# A nanobody against a DUF427 domain-containing protein

Target sequence: MSTSNVPNPARSVKTPGPDHPITIERNPSRVVVTVAGRIVADTRDALMLREAHYPPVFYIPRKDVDMALLERTDHSTYCPYKGDAAYFSIPSGGERAVDAIWTYESPFPAVEPIRDHLAFYADRVDSIEQHQ

Starting nanobody: QVQLQESGGGSVQAGGSLKLSCAASGRTFSSYYIGWFRQAPGQDREFVATIASNGTRFYADSVKGRFTISRDNAKNTGYLQMNSLKPEDTAVYYCAAYRYDPPQSRVTNDYWGQGTQVTVSS

Here is the predicted structure of the unmutated complex.
């Protein structure tokens, strides 16, 4: 019998810093995500997360995502800077859109602002468009 | 064997334009992100622009509207068109080809060019 409340101290937790900076800023432009001819997300309240020298990622408030189009999956991953990621598929997008969306339900403190936000793999949706 | 070679750097007056090229050899990078990064003296390397394998483009706020990233997968080459250049754009510009899994903060198969100098004088 295993116990789920035992701490796992071997799991790396890292804090952003000069070697791995993370910034999160409001993006006032309209961001629209489309799959299979449908708008899955439409927001003017996106956050832009920039991490190290990596490409930026839009984090879209859950309130601006059409959650009825999504299916939570049992896939999960771990980021030592951000925490555990949970995933959604977009069934109308078929096999390409499996696990196309991630979210951190309990983000680490350094990235707390992305709580209740969803992010999309750009190559698993039809488009992510930014409009003025 | 795998190489990224930047070209097109140089000196230009403020308001001018330059087009950088990133020629890749030793493998096909059509499934990779192609990105441009820059580093000014005494500063950390910063993101400029990237283009995903499907053509989706991302830009740093400081260059948006002035720079355009593109790629030609048939030529295994990425491009950065830089218009309305400012003295603040002075830096060594690096091309990169990489795979990136954002939810895990993980980059794999990370390839970098040697860099090309861009100098913008007032």

The site on this DUF427 domain-containing protein combines strands and loops. The target's His53, Tyr54, Pro55 and Pro56 meet side chains from the nanobody's framework and all three CDRs. CDR3 also reaches an aromatic patch formed by target Tyr87, Trp102, Tyr104 and Tyr121, with target Glu51 and Lys82 nearby, while CDR2 lies against target Ala122 and Asp123.

Numbering is sequential along each chain rather than by an antibody scheme, and all mutations are in the nanobody. Every structure here is modelled and every binding outcome is a prediction from that model, with nothing measured. Each design is built on the running best and compared with it, beginning with the starting nanobody.

## CDR3 and the aromatic patch

Pro103Thr changes a CDR3 proline that rests against target Tyr87, Trp102 and Tyr121 and makes a backbone hydrogen bond to target Tyr104. The variant's predicted affinity is lower than that of the running best, so it is set aside. The threonine hydrogen-bonds to target Tyr87 and Tyr121 and still touches Trp102, but the backbone bond is gone, as is the contact between binder Gln104 and target Thr77. The new polar contacts probably do not make up for seating the loop differently.

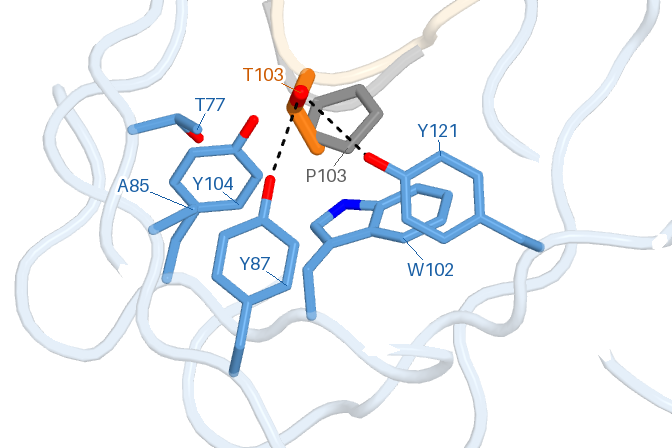
Pro103Thr beside target Tyr87, Trp102, Tyr104 and Tyr121, with the old side chain in gray, the new one in orange and target residues in blue. In every panel, a dashed line is a polar contact in that particular model; the discussion ignores those that don't recur across predictions.

Pro103Val/Ser105Val replaces the same proline along with a serine that hydrogen-bonds to target Glu51 and Lys82. The computed binding call is a large loss, and the pair is dropped. The model finds no reliable way to place this nanobody, so there are no new contacts to read. Valine cannot supply the serine's hydroxyl and may crowd position 103, but the two effects cannot be separated.

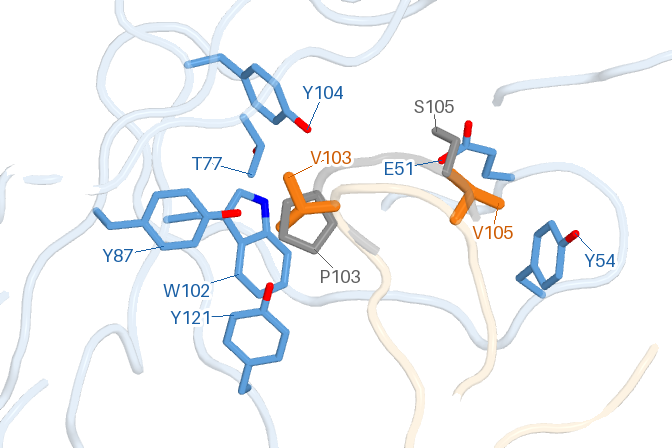
Pro103Val/Ser105Val with target Glu51, Tyr54, Tyr87, Trp102 and Tyr121.

Pro103Ala reduces the proline in the aromatic patch to a methyl group. Under this mutation, predicted binding is essentially unaffected, and the running best stays as it is. Alanine gives up target Tyr87 and Tyr121 but keeps the Trp102 contact and the backbone bond to Tyr104. Binder Asp101 now leans on target Tyr121, while binder Lys64 comes near the like-charged target Arg50. The proline ring appears dispensable if its replacement is small and leaves the backbone bond intact.

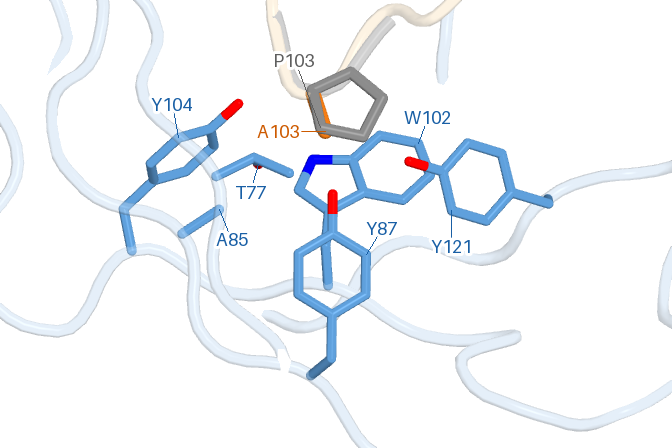
Pro103Ala among target Tyr87, Trp102, Tyr104 and Tyr121.

Asp110Gln removes a charge from a later CDR3 residue that only grazes target His53. Modelled binding holds about steady, and the mutation is not kept. The glutamine finds no lasting partner on the target, which suggests that this position is peripheral.

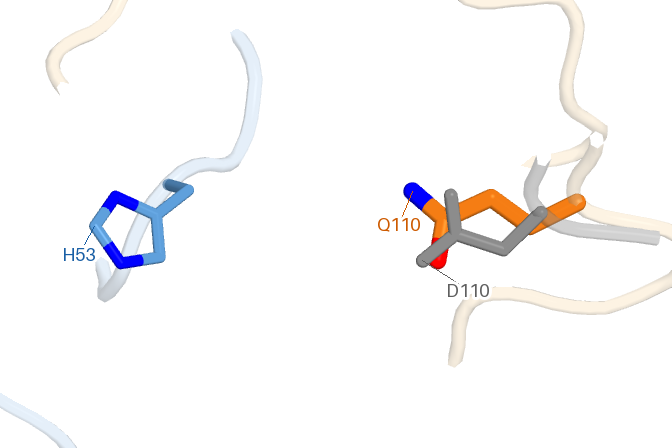
Asp110Gln near target His53.

Pro102Asp puts a carboxylate in place of a proline that lies against target Val57 and Trp102, with its backbone hydrogen-bonded to target Lys82. Predicted affinity is far lower, so the proline stays. No trustworthy complex emerges. A likely explanation is that a charge is costly to bury against these nonpolar side chains, especially with target Glu51 nearby, and the loop may also miss the proline's rigidity.

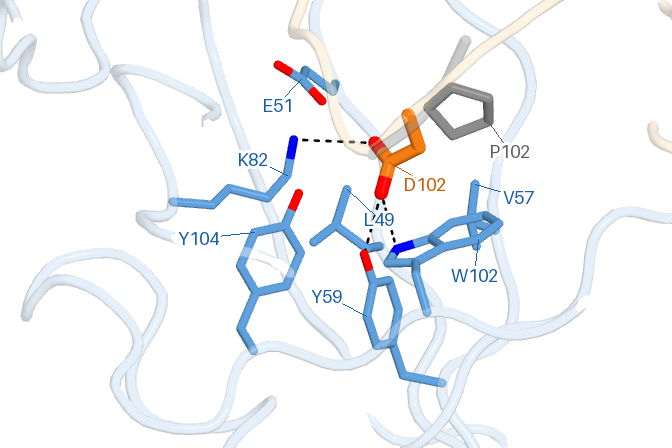
Pro102Asp with target Glu51, Val57, Lys82 and Trp102.

Asp101Ser shortens a side chain that hydrogen-bonds to target Tyr121. The predicted binding call is no real change, and the aspartate is retained. Serine just brushes that tyrosine, and binder Phe37 loses touch with target His53. The hydrogen bond evidently adds little in the model, perhaps because water can satisfy the same groups.

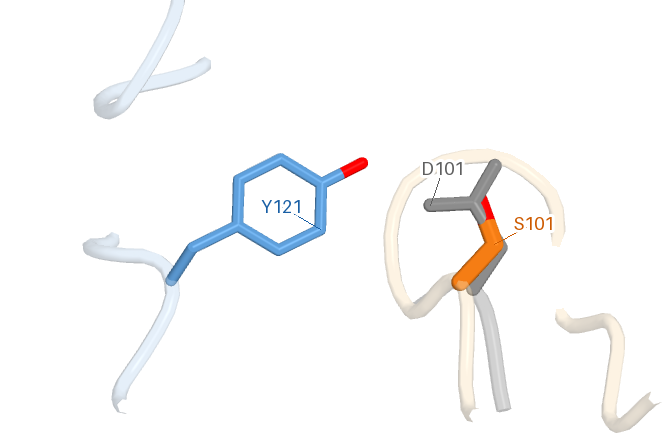
Asp101Ser next to target Tyr121.

## Around target Tyr54, Pro55 and Pro56

Tyr100Trp/Asn109Asp alters two CDR3 residues: the tyrosine lies against target Tyr54 and Pro55, while the asparagine has no stable target contact. With this pair, predicted binding is better, and the design becomes the running best. Trp100 keeps the tyrosine's partners and extends to target Val57, whereas Asp109 still makes no lasting contact. Binder Asn54 gains a hydrogen bond to the backbone of target Asp126, and binder Ser105 gains a backbone bond with target Tyr54. Binder Pro102 loses its contacts with target Val57 and Lys82. The larger ring plausibly covers more nonpolar surface, but neither mutation is tested alone, so the gain belongs to the pair.

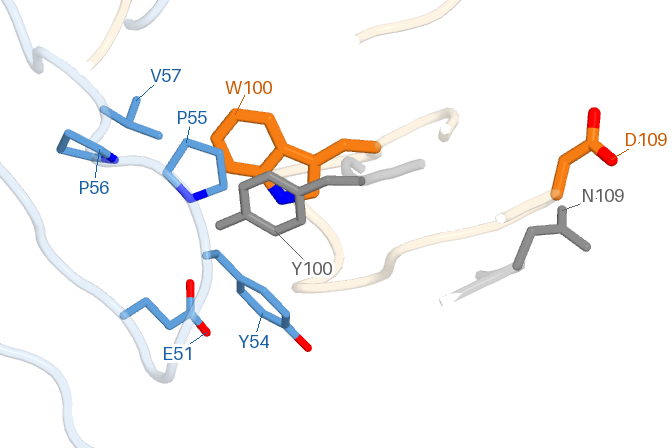
Tyr100Trp/Asn109Asp with target Tyr54, Pro55, Pro56 and Val57.

Phe58Ile changes a CDR2 ring that now touches target Pro56 and Ala122. Modelled binding improves over the running best, and the isoleucine is carried forward. It keeps only the Pro56 contact, and binder Asn54 loses its bond to target Asp126. The contacts do not explain the gain, though a more compact hydrophobic side chain may fit more comfortably beside the target's prolines.

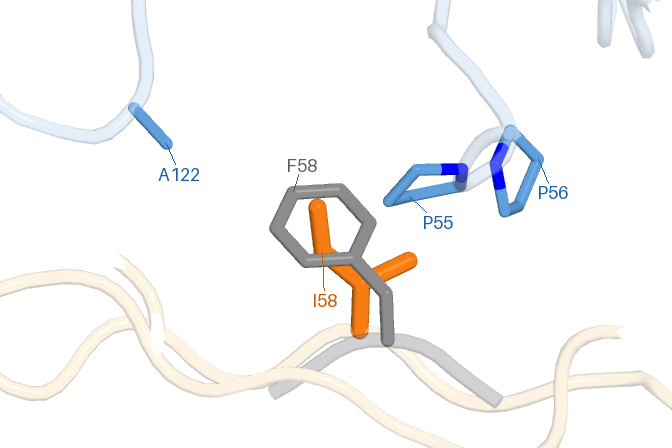
Phe58Ile beside target Pro55, Pro56 and Ala122.

Trp100Val shrinks the side chain spanning target Tyr54, Pro55 and Val57. The variant's predicted affinity is much lower, so the tryptophan remains. Valine still meets target Tyr54 and Pro55 but falls short of Val57, which binder Pro102 picks up. Binder Tyr33 gains contact with target Pro55 as binder Phe47 loses it. Since tyrosine and tryptophan are both accommodated here, the position probably needs a broad aromatic face.

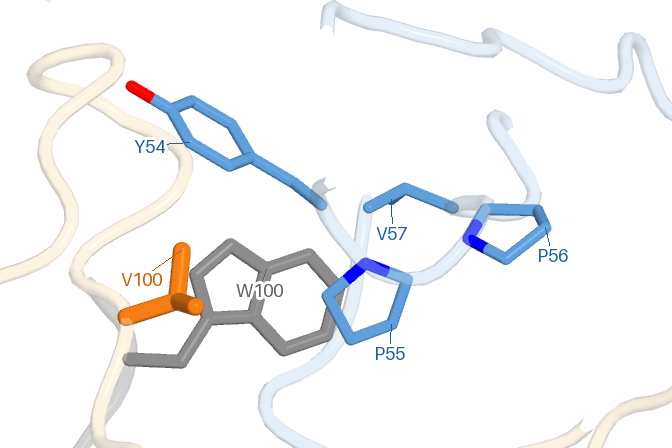
Trp100Val against target Tyr54, Pro55 and Val57.

Tyr98Phe takes the hydroxyl off a CDR3 residue that is only lightly in contact with target Pro55. The computed binding call is a loss, and the mutation is discarded. Phenylalanine actually sits more firmly against that proline, and binder Trp112 reaches target His53. These added contacts do not account for the result. The hydroxyl may matter for solvation or for the nanobody's own loop structure.

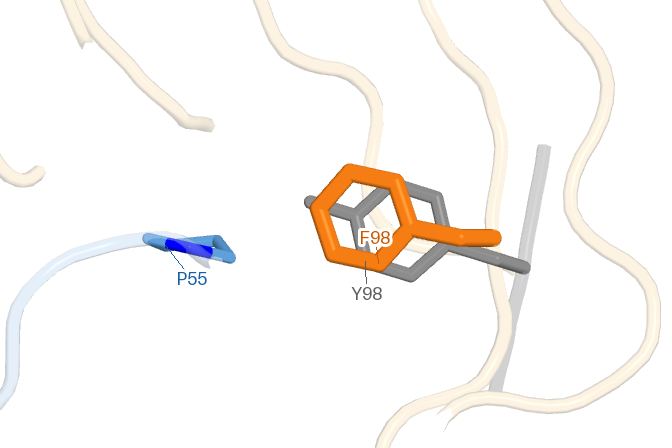
Tyr98Phe near target Pro55.

Ile58Glu introduces a charge where the isoleucine rests on target Pro56. Under this mutation, predicted binding is worse, and isoleucine stays. The glutamate forms a salt bridge with target Arg50 and touches Pro55, but the whole nanobody shifts. Binder Phe47 leaves target Pro55 and Pro56 for His53, and binder Thr56 leaves target Ala122, although binder Tyr33 and Tyr98 make new contacts. The salt bridge seems a poor trade for the original nonpolar fit.

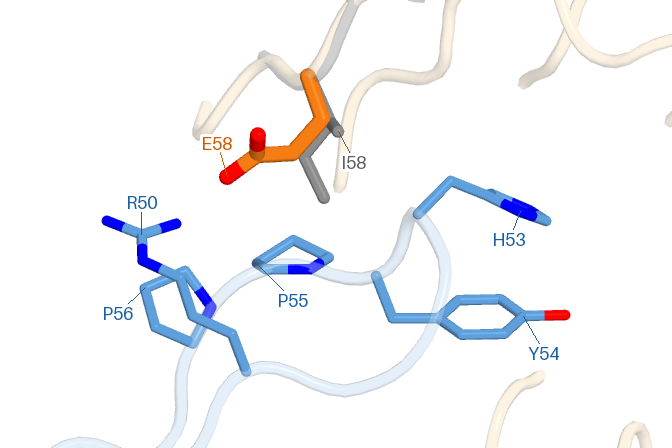
Ile58Glu with target Arg50, His53, Pro55 and Pro56, the old binder laid onto the new pose.

Tyr98Arg swaps the ring that skims target Pro55 for a long, positively charged side chain. Modelled binding deteriorates sharply, and the running best is unchanged. Arginine hydrogen-bonds to the backbone of target His53 and lies against Tyr54. In CDR2, binder Ile58 loses target Pro56 while binder Thr56 picks up target Ile128. Taken with the phenylalanine result, this suggests that tyrosine's combination of ring and hydroxyl matters more than its slight target contact implies.

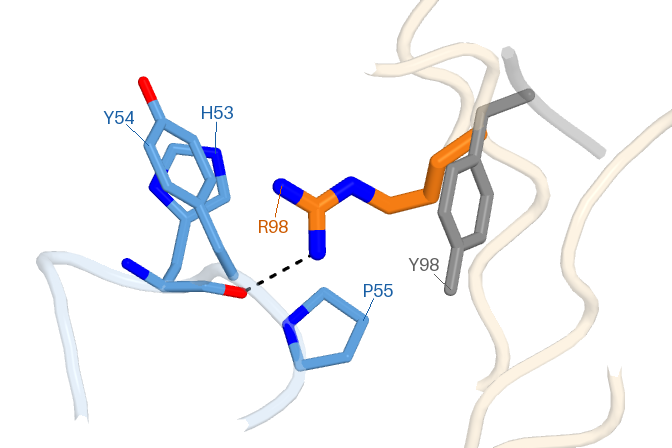
Tyr98Arg with target His53, Tyr54 and Pro55.

## The CDR3 tip beside target Trp102

Pro103Ala is now made in the nanobody carrying Phe58Ile/Tyr100Trp/Asn109Asp, where the proline still contacts target Tyr87, Trp102 and Tyr121 and bonds through its backbone to Tyr104. This time predicted affinity is higher, and the design becomes the running best. As before, alanine keeps target Trp102 and the backbone bond, and binder Asp101 settles against target Tyr121. In addition, binder Ile58 reaches target Pro55. The smaller residue may let this version of the nanobody seat better, so a mutation that is neutral in one background can be worth retesting in another.

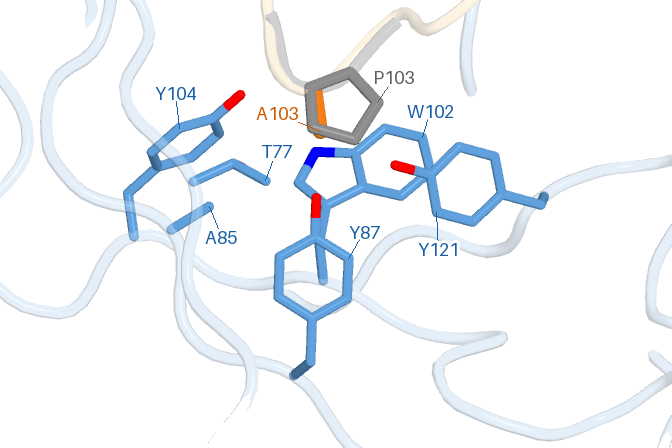
Pro103Ala with target Tyr87, Trp102, Tyr104 and Tyr121.

Ala103Trp puts a large ring where the alanine touches target Trp102 and makes its backbone bond to target Tyr104. The predicted binding call is a large loss, so alanine is retained. The backbone bond survives, but the new side chain contacts target Thr77 and Tyr121 instead of Trp102. Distant contacts rearrange too: binder Phe37 moves from target His53 to Pro55, binder Phe47 loses target Tyr54, and binder Ile58 loses target Pro55. The patch probably has little spare room, which also fits the threonine result.

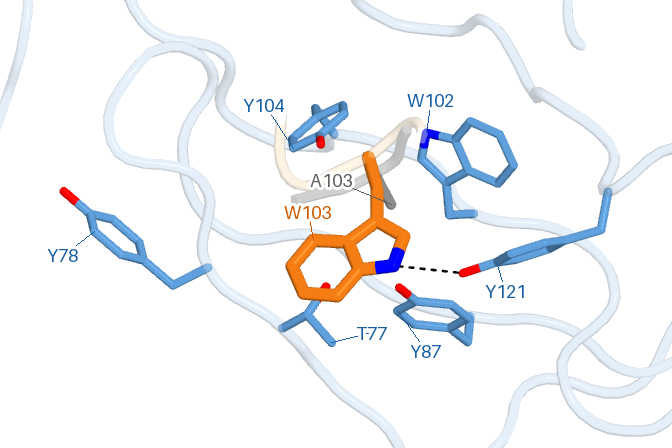
Ala103Trp among target Thr77, Tyr87, Trp102, Tyr104 and Tyr121.

## CDR2 and the target backbone near Ala122

Thr56Asn changes a CDR2 residue that rests against target Ala122. Under this mutation, predicted binding is better, and asparagine joins the running best. It preserves that contact and adds hydrogen bonds to the backbone of target Ala122 and Val125. Its amide likely has the reach and geometry to pair with exposed backbone groups that the threonine does not engage.

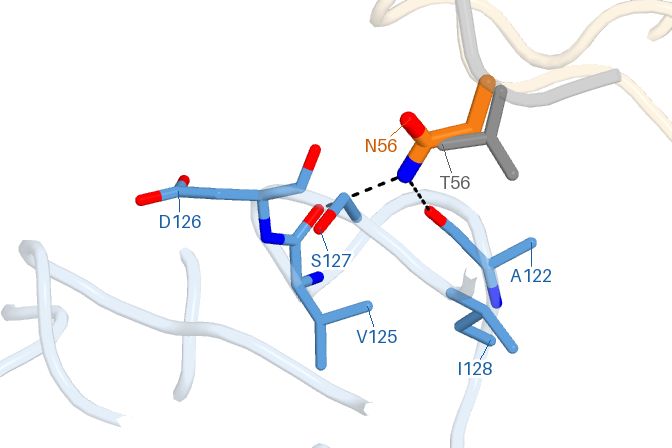
Thr56Asn beside target Ala122, Val125 and Asp126.

Asn56Tyr replaces that amide, bonded to the backbone of target Ala122 and Val125, with an aromatic ring. Modelled binding falls below the running best, and asparagine stays. Tyrosine lies against target Ala122 and Ile128 but makes neither backbone bond, and binder Tyr33 and Ala52 lose contact with target Asp123. This stretch appears to reward a compact hydrogen-bonding group more than extra nonpolar surface.

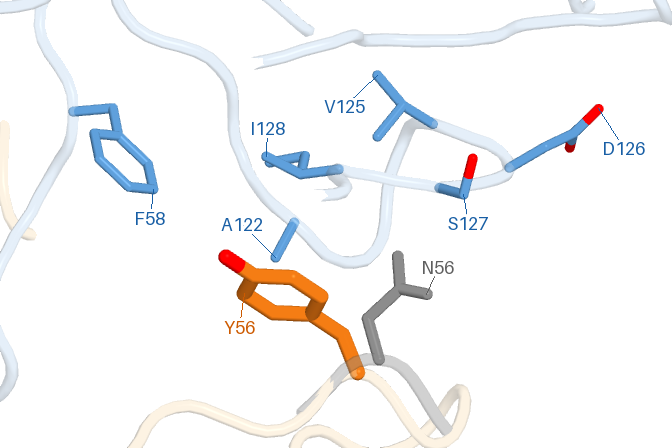
Asn56Tyr with target Ala122, Val125 and Ile128.

## The whole interface

The best design overall carries Thr56Asn/Phe58Ile/Tyr100Trp/Pro103Ala/Asn109Asp. It is predicted to bind far better than the starting nanobody, and its interface is modelled with confidence.

Final nanobody: QVQLQESGGGSVQAGGSLKLSCAASGRTFSSYYIGWFRQAPGQDREFVATIASNGNRIYADSVKGRFTISRDNAKNTGYLQMNSLKPEDTAVYYCAAYRWDPAQSRVTDDYWGQGTQVTVSS

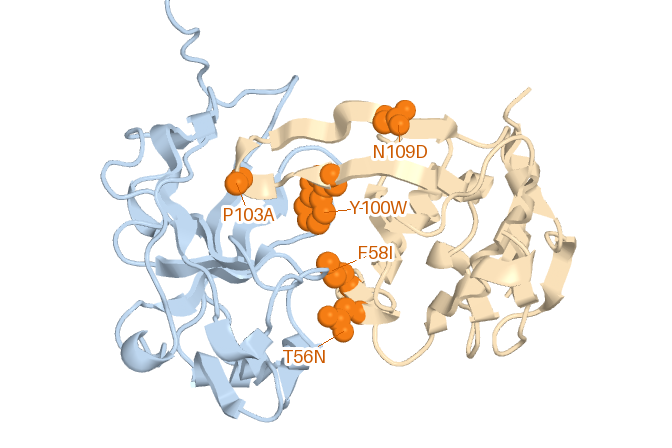
The final complex, with the target in pale blue, the nanobody in pale orange and side chains that differ from the start as orange spheres.

The predictions favor a close nonpolar fit over the target's Tyr54 to Val57 stretch. That means a large aromatic at binder position 100, a compact hydrophobe such as isoleucine at 58, and tyrosine kept at 98. Framework Phe37 and Phe47 also contact this region, though neither is varied. Trp100 arrives together with Asp109, whose own contribution is unknown.

At the aromatic patch, they favor proline at binder position 102 and a small residue at 103, with alanine best in the later background and the backbone bond to target Tyr104 preserved. Binder Ser105 is worth keeping for its bonds to target Glu51 and Lys82, although it is never changed alone. In CDR2, asparagine at 56 suits the target backbone at Ala122 and Val125. Binder positions 101 and 110 each tolerate the substitution tried.

The predictions disfavor a negative charge at binder position 58 or 102, arginine or phenylalanine at 98, a small side chain at 100, branching or bulk at 103, and a ring at 56. A new hydrogen bond or salt bridge tends not to help when it comes at the cost of the surrounding fit.